# Editing a nanobody against a rhodanese domain-containing protein

The target is a rhodanese domain-containing protein from Bacteria candidate phyla.

Target sequence: MTRFKTAAALIGFPVLTLFCGDVSTISPAKALEMIKNPATYLVDVRSVAEYYLVGHPVQAYNIPLTFWNETRQDFEPNENFVRDIKERFRTNDVLAFICRSGGRSRRAAEEALKAGFAEVYNVDEGFEGEKDENGLRTVGGWRNRGLPYTYEINRDLIYRGSKAGGDSR

Starting nanobody (numbered sequentially, not by an antibody scheme): EVQLVESGGGLVQTGGSLRLSCTASGSSIRPYNLGWYRQVPGTQYELVAGIDVNGTTRYEDSVKGRFTISRDNAKNTLYLQMNSLKPEDTGMYYCAGVSDTEDYISWGQGTQVTVSS

This is the structural model for those sequences.
């Protein structure tokens, strides 16, 4: 909700509702269908290590929303995330974001929407899905649903952003 | 959480061999997907070889047939046997792990491999 008027009396009440911060959510299967279209891309926003070691959806680009900071033993923001996606995509491209289980990718889609990408999606359930009662990731997700994924290193899809060759872990 | 320390790097002639070790402490490597990465300064990290929790291995094309990754969960150690080394194998080699059960990633500090002609 964005207010156009301030000050005193305020004449009337239209609060112009801008649709911002809200991101469309799609299933993994829908995301696979969508990336068959021209100018439509799947963007994996997990860390470089997750993309490589856990595997990733076929055709997914890796542009991390966060990096692992070994000293702090915690994730830290990719301060250049918006620049990184704009170096690879145009704002009229359709972007579907995926992460481990849906949280990071929702934030990534919100960032891209704010940056002027007109059509963005969060892939629900992520790549690995959620933990079951035994702590294993068996509940939903791209991989558990049997959708195509790979460990192949495709040099056209790996992270090539501003932190490439440095702290991109 | 697990802490990883690499060893076994050094200077070696073309055609030579080195064996890298990555010793873990703090907890077991058993639930970890593990790998070796290398970096030439100013370039991206490149996955050299990976081995998952089930022991399934994978290799970058340029090292297939020359390098062998292995894990010994009982010794809490990851290995990379590097044979028929070439100058393009020169770089800083890191081991890394992503836990299958926890939201945790671990990286080692790196060990230098230099292959001279």
């Amino acid at each position: 909700m964005t207010r156009f008027k301030t000050a005193a009396a305020l004449i009337g009440f239209p609060v112009l509702t801008l649709f911002c911060g809200d991101v469309s959510t799609i299933s993994p299967a829908k995301a696979l269908e969508m990336i068959k279209n021209p100018a439509t891309y799947l963007v994996d926003v997990r860390s470089v290590a997750e993309y490589y070691l856990v595997g990733h959806p076929v055709q997914a680009y890796n542009i991390p929303l966060t990096f692992w900071n070994e000293t702090r033993q915690d994730f830290e923001p990719n301060e250049n995330f918006v620049r990184d996606i704009k170096e690879r995509f145009r704002t009229n491209d359709v972007l579907a974001f995926i992460c481990r289980s849906g949280g990071r990718s929702r934030r990534a889609a919100e960032e891209a929407l704010k940056a002027g990408f007109a059509e963005v999606y969060n892939v629900d359930e992520g790549f690995e899905g959620e933990k079951d009662e035994n702590g294993l990731r068996t509940v939903g997700g791209w991989r558990n649903r049997g959708l195509p994924y790979t460990y192949e290193i495709n040099r056209d899809l790996i992270y090539r952003g501003s932190k490439a060759g440095g702290d991109s872990r | 959480e697990v802490q990883l320390v690499e060893s076994g790097g050094g200077l070696v002639q073309t055609g030579g061999s080195l064996r890298l070790s990555c010793t873990a402490s703090g907890s077991s490597i058993r639930p970890y997907n593990l790998g070796w990465y290398r970096q030439v300064p100013g370039t991206q990290y490149e996955l050299v070889a990976g081995i998952d929790v089930n022991g399934t291995t994978r290799y970058e094309d340029s090292v297939k047939g020359r390098f062998t990754i292995s894990r010994d969960n009982a010794k809490n150690t990851l290995y990379l046997q590097m044979n028929s080394l070439k100058p393009e194998d020169t770089g800083m080699y890191y081991c890394a792990g992503v836990s299958d059960t926890e939201d945790y990633i671990s990286w080692g500090q790196g060990t230098q491999v230099t292959v001279s002609s």

All structures here are computed, and the effect of each edit is inferred from how the predicted interface scores, not from measurement.

## The binder's loops and their target neighbours

Round 1 makes the edit V98L in CDR3, which scores below the starting design, our initial reference. The binder's Val98 rests against Ala49, Glu50, Leu53 and Val54 on a target helix, whereas leucine keeps only Glu50 and Val54. Contacts also disappear elsewhere, including that of binder Asn33 with target Leu53 and the hydrogen bond from binder Tyr104 to target Gln73. The longer side chain probably fits this spot less snugly, and valine stays.

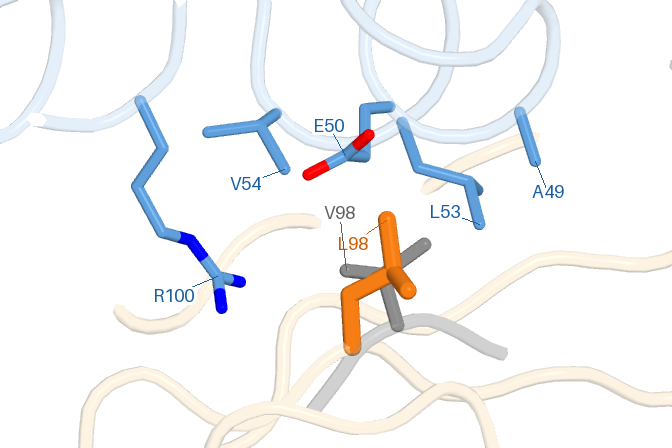
V98L is shown with the old side chain in gray, the new one in orange, and target Ala49, Glu50, Leu53 and Val54 in blue. Throughout, dashed lines are the polar contacts of just the one model drawn; a bond that most other predictions lack is treated as absent in the text.

In round 2, the CDR2 edit D52E comes out far behind in the prediction. The binder's Asp52 only grazes target Tyr151, yet with glutamate the nanobody cannot be placed reliably on the target. The charge is unchanged, so the added length may be the trouble, but so faint a contact does not explain so large a loss.

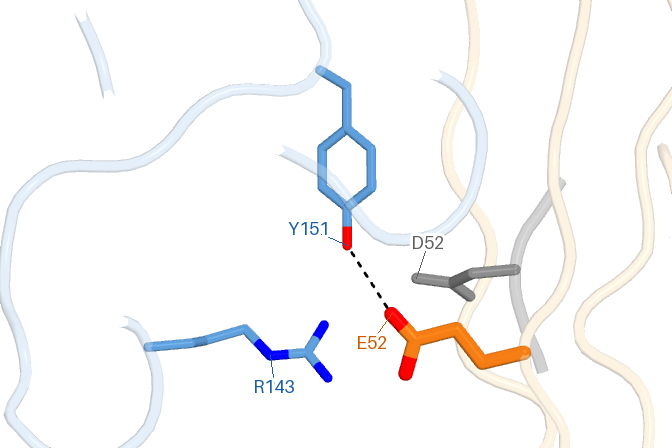
D52E is shown beside target Arg143 and Tyr151.

Round 3 tries Y104I in CDR3, and it scores far below the reference. The binder's Tyr104 lies against target Trp68 and Gln73 and hydrogen-bonds to the latter, while the isoleucine variant yields no trustworthy complex. This site plausibly suits a flat ring with a polar group, and isoleucine offers neither.

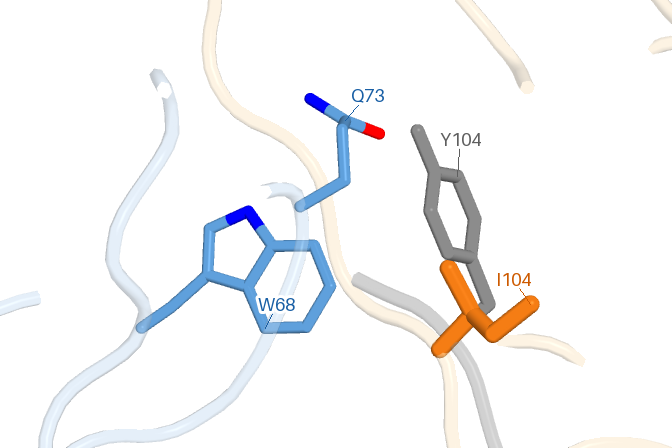
Y104I is shown with target Trp68 and Gln73.

With N33A in CDR1, round 4 also falls far behind. The binder's Asn33 leans on target Leu53, and once it is cut back to a methyl group, the prediction finds no convincing binding arrangement. The position seems to need enough side chain to reach the helix.

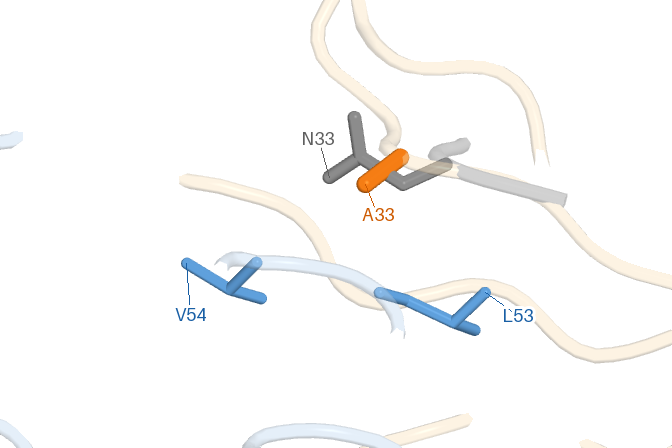
N33A is shown near target Leu53 and Val54.

## Around target Trp68, Tyr151 and Arg100

Round 5 brings I105M to CDR3 and comes out ahead, so this design becomes the reference. The binder's Ile105 sits against target Glu50, Trp68 and Phe75, with a backbone hydrogen bond to Trp68. Methionine lacks that bond but keeps both aromatic neighbours and touches Ala49 in place of Glu50. Elsewhere, binder Tyr45 gains contact with target Asp167. A flexible, unbranched side chain may settle more easily between the helix and the rings, and sulfur generally interacts well with aromatic groups.

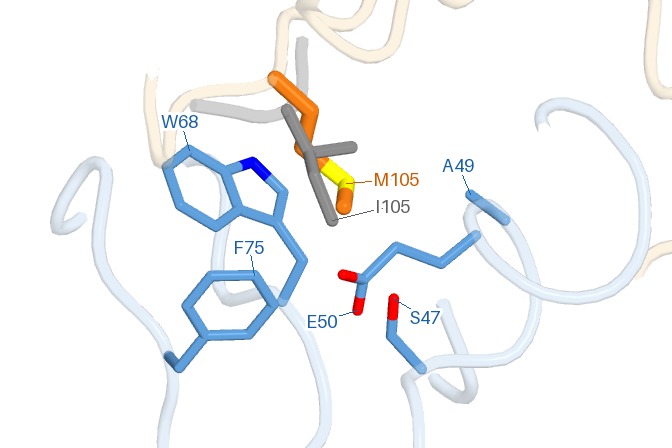
I105M is shown among target Ala49, Glu50, Trp68 and Phe75.

In round 6, R58N in CDR2 scores above the new reference and is carried forward along with Met105. In the Met105 design, the binder's Arg58 simply rests on target Tyr151. Asparagine keeps that contact and adds a hydrogen bond to the tyrosine's backbone. A short, neutral amide may suit this stretch of target loop better than a long, mobile, charged side chain.

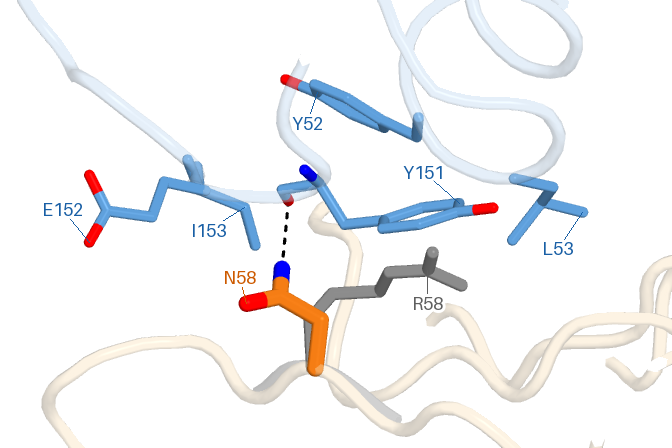
R58N is shown with target Tyr52, Leu53, Tyr151 and Ile153.

Round 7 tests Y104H, which comes out about level with the reference. Here the binder's Tyr104 touches and hydrogen-bonds to target Gln73, while histidine lies against target Trp68 instead. Set beside the isoleucine result, this suggests that an aromatic ring matters more than that particular hydrogen bond. Tyrosine is retained.

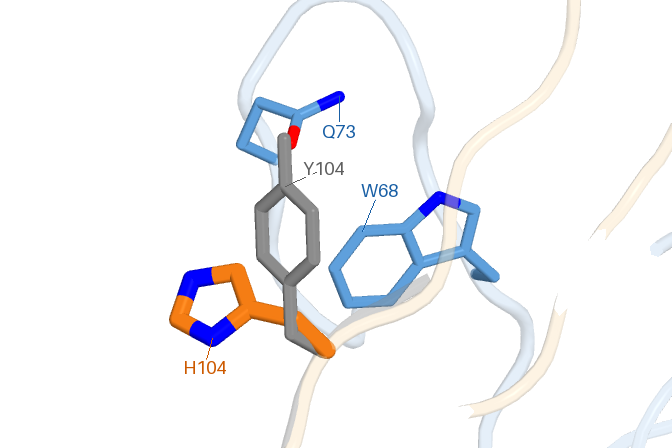
Y104H is shown next to target Trp68 and Gln73.

The CDR3 edit D103Q, in round 8, scores far below the reference. The binder's Asp103 forms salt bridges with target Arg100 and Arg137, whereas neutral glutamine finds no lasting partner. The nanobody also shifts on the target: its Gln44 leaves target Ala164, and its Tyr45 and Asp52 lose hydrogen bonds to target Arg169 and Tyr151, respectively. The negative charge probably anchors CDR3 and helps orient the whole binder.

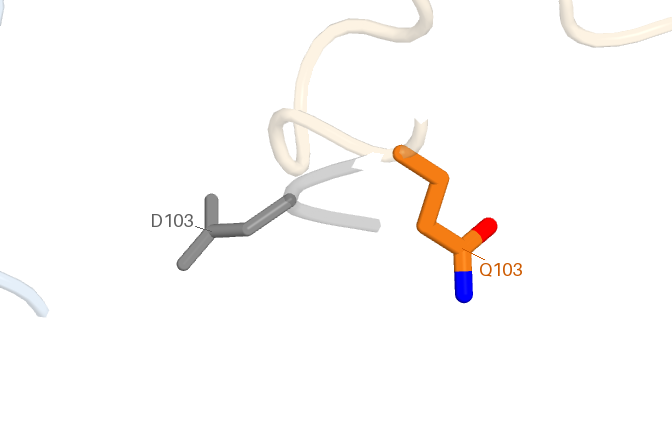
D103Q is shown with the old binder laid onto the new pose, with no target residue near enough to draw.

Round 9 introduces T56L in CDR2 and scores much the same as the reference. The binder's Thr56 has no consistent target contact, while leucine reaches target Tyr151. An added contact need not improve a design, and this edit is not kept.

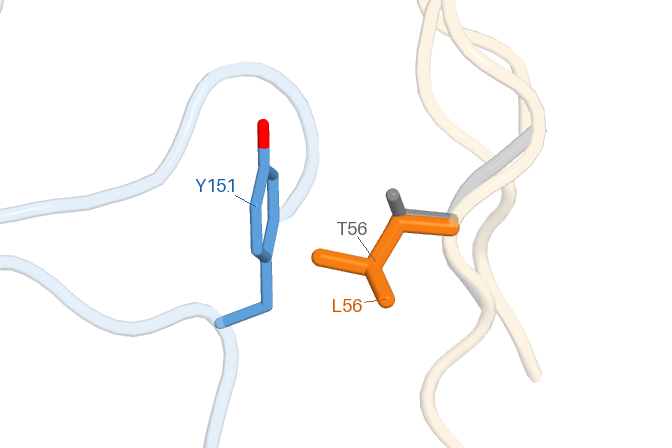
T56L is shown beside target Tyr151.

## The target's Leu53 helix and nearby surfaces

In round 10, L34R in CDR1 comes out far behind. Leucine and arginine alike only brush target Leu53, so the contacts do not explain the result. This position usually points into a nanobody's core, where a buried charge could disturb the fold that supports the loops.

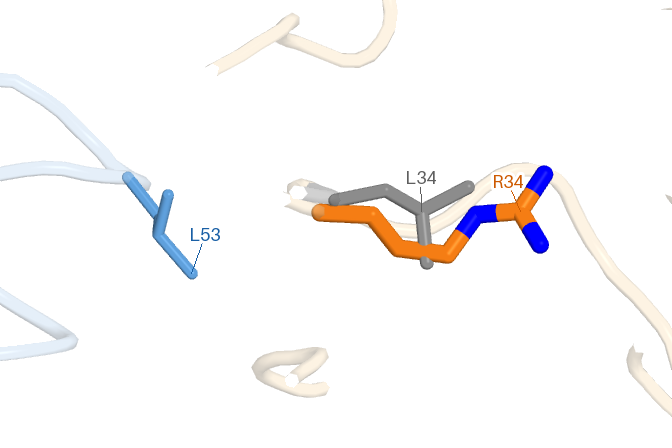
L34R is shown near target Leu53.

Round 11 makes the edit N33Y, which comes out ahead in the prediction. Where the binder's Asn33 touches only target Leu53, tyrosine covers both Leu53 and Val54 and hydrogen-bonds to target Arg143. A broad ring likely makes better use of this hydrophobic helix face, which agrees with the poor showing of alanine. The reference now carries N33Y+R58N+I105M.

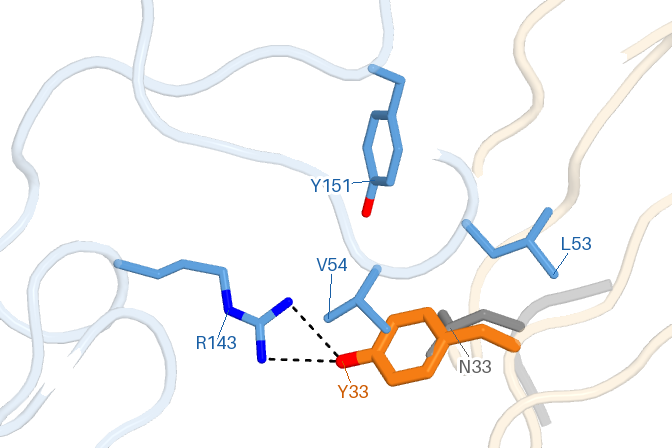
N33Y is shown with target Leu53, Val54, Arg143 and Tyr151.

For round 12, G35R in CDR1 scores far below that reference. The binder's Gly35 makes only glancing contact with target Leu53, and the arginine variant has no reliable placement. Glycine may be valuable for the room it leaves, since a large side chain here could obstruct the target helix.

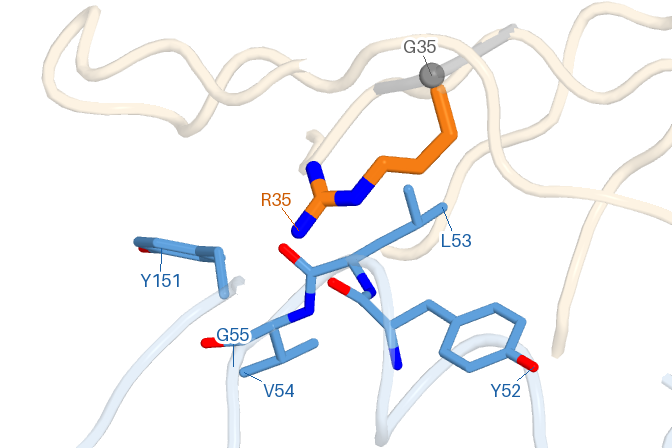
G35R is laid onto the earlier design's pose, near target Tyr52, Leu53, Val54 and Tyr151.

Round 13 puts S99E into CDR3, and the design lands far behind. The binder's Ser99 hydrogen-bonds through its backbone to target Arg100, and with glutamate no dependable complex emerges. A backbone contact does not by itself explain a side-chain preference. Perhaps the extra bulk, or another charge in an already acidic loop, alters the shape of CDR3.

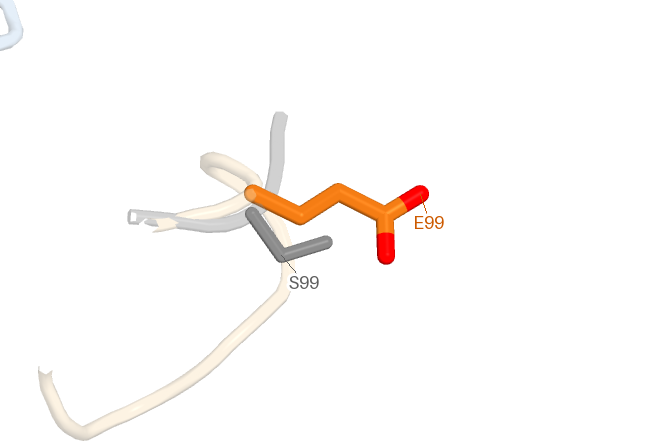
S99E is laid onto the earlier design's pose, with no target residue near enough to draw.

G35I, in round 14, scores far below the reference. The light touch of binder Gly35 on target Leu53 again gives way to an uncertain placement. Since hydrophobic isoleucine and charged arginine both fare badly, bulk is the likelier cause than charge.

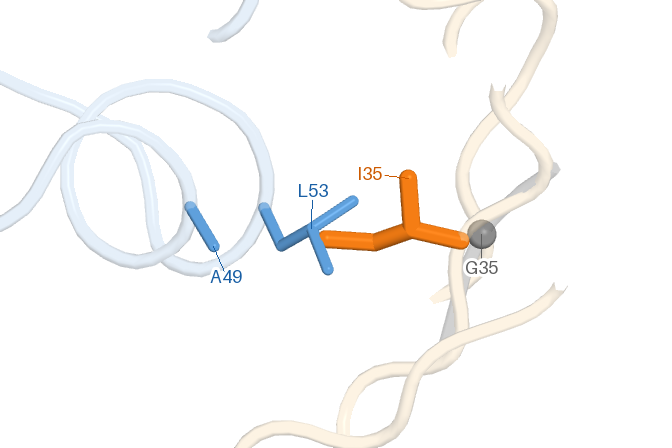
G35I is laid onto the earlier design's pose, beside target Ala49 and Leu53.

Round 15 tries Y33F and roughly ties with the reference. Phenylalanine still covers target Leu53 and Val54 but lacks the hydroxyl that bonds to target Arg143. Elsewhere, binder Asp52 gains packing against target Tyr151, and binder Asp103 gains a salt bridge to target Arg137. The ring thus appears to supply most of the benefit at position 33, although those gains could mask a small loss. Tyr33 stays.

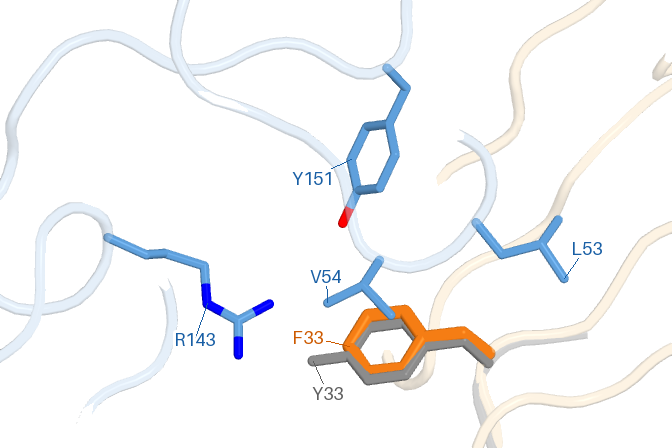
Y33F is shown with target Leu53, Val54, Arg143 and Tyr151.

Round 16 repeats Y104H, now with Tyr33 present, and again the prediction is about even. The binder's Tyr104 contacts target Trp68 and Gln73 and hydrogen-bonds to Gln73, while histidine only skims them. Binder Asp103 meanwhile picks up the salt bridge to target Arg137. The hydrogen bond again looks dispensable, and the reference is unchanged.

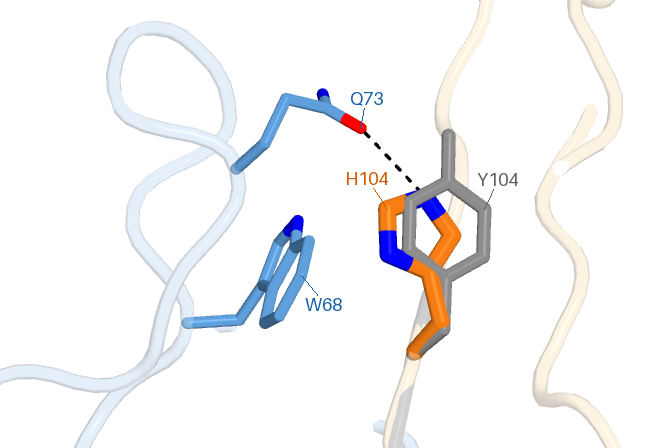
Y104H is shown alongside target Trp68 and Gln73.

## The interface as a whole

The best design is N33Y+R58N+I105M. It scores far above the starting nanobody, and its interface is predicted with confidence.

Final sequence: EVQLVESGGGLVQTGGSLRLSCTASGSSIRPYYLGWYRQVPGTQYELVAGIDVNGTTNYEDSVKGRFTISRDNAKNTLYLQMNSLKPEDTGMYYCAGVSDTEDYMSWGQGTQVTVSS

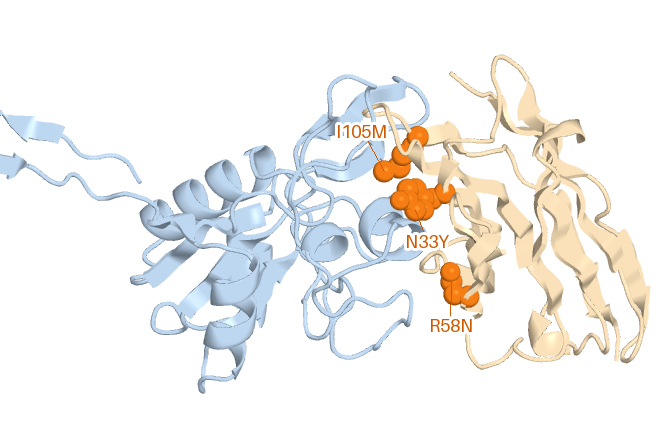
The final complex is shown with the target in pale blue, the binder in pale orange and the side chains of N33Y+R58N+I105M as orange spheres.

The predictions favor a binder that covers the target helix around Leu53 and Val54 with an aromatic ring at position 33 and a compact valine at 98, while Gly35 leaves room. They prefer methionine to isoleucine at 105, against target Trp68 and Phe75, and asparagine to arginine at 58, beside target Tyr151. In CDR3 they also favor a negatively charged Asp103 facing target Arg100, and a ring at 104, either tyrosine or histidine. The binder's framework residues Tyr37, Gln44, Tyr45, Leu47 and Trp107 also line the modelled interface, though no edit tests them.

The predictions disfavor bulk at binder position 35, lengthening Asp52 or Val98, arginine at 34 and glutamate at 99. They also count against shrinking residue 33 to alanine, neutralizing Asp103 with glutamine, or exchanging the ring at 104 for a branched aliphatic side chain.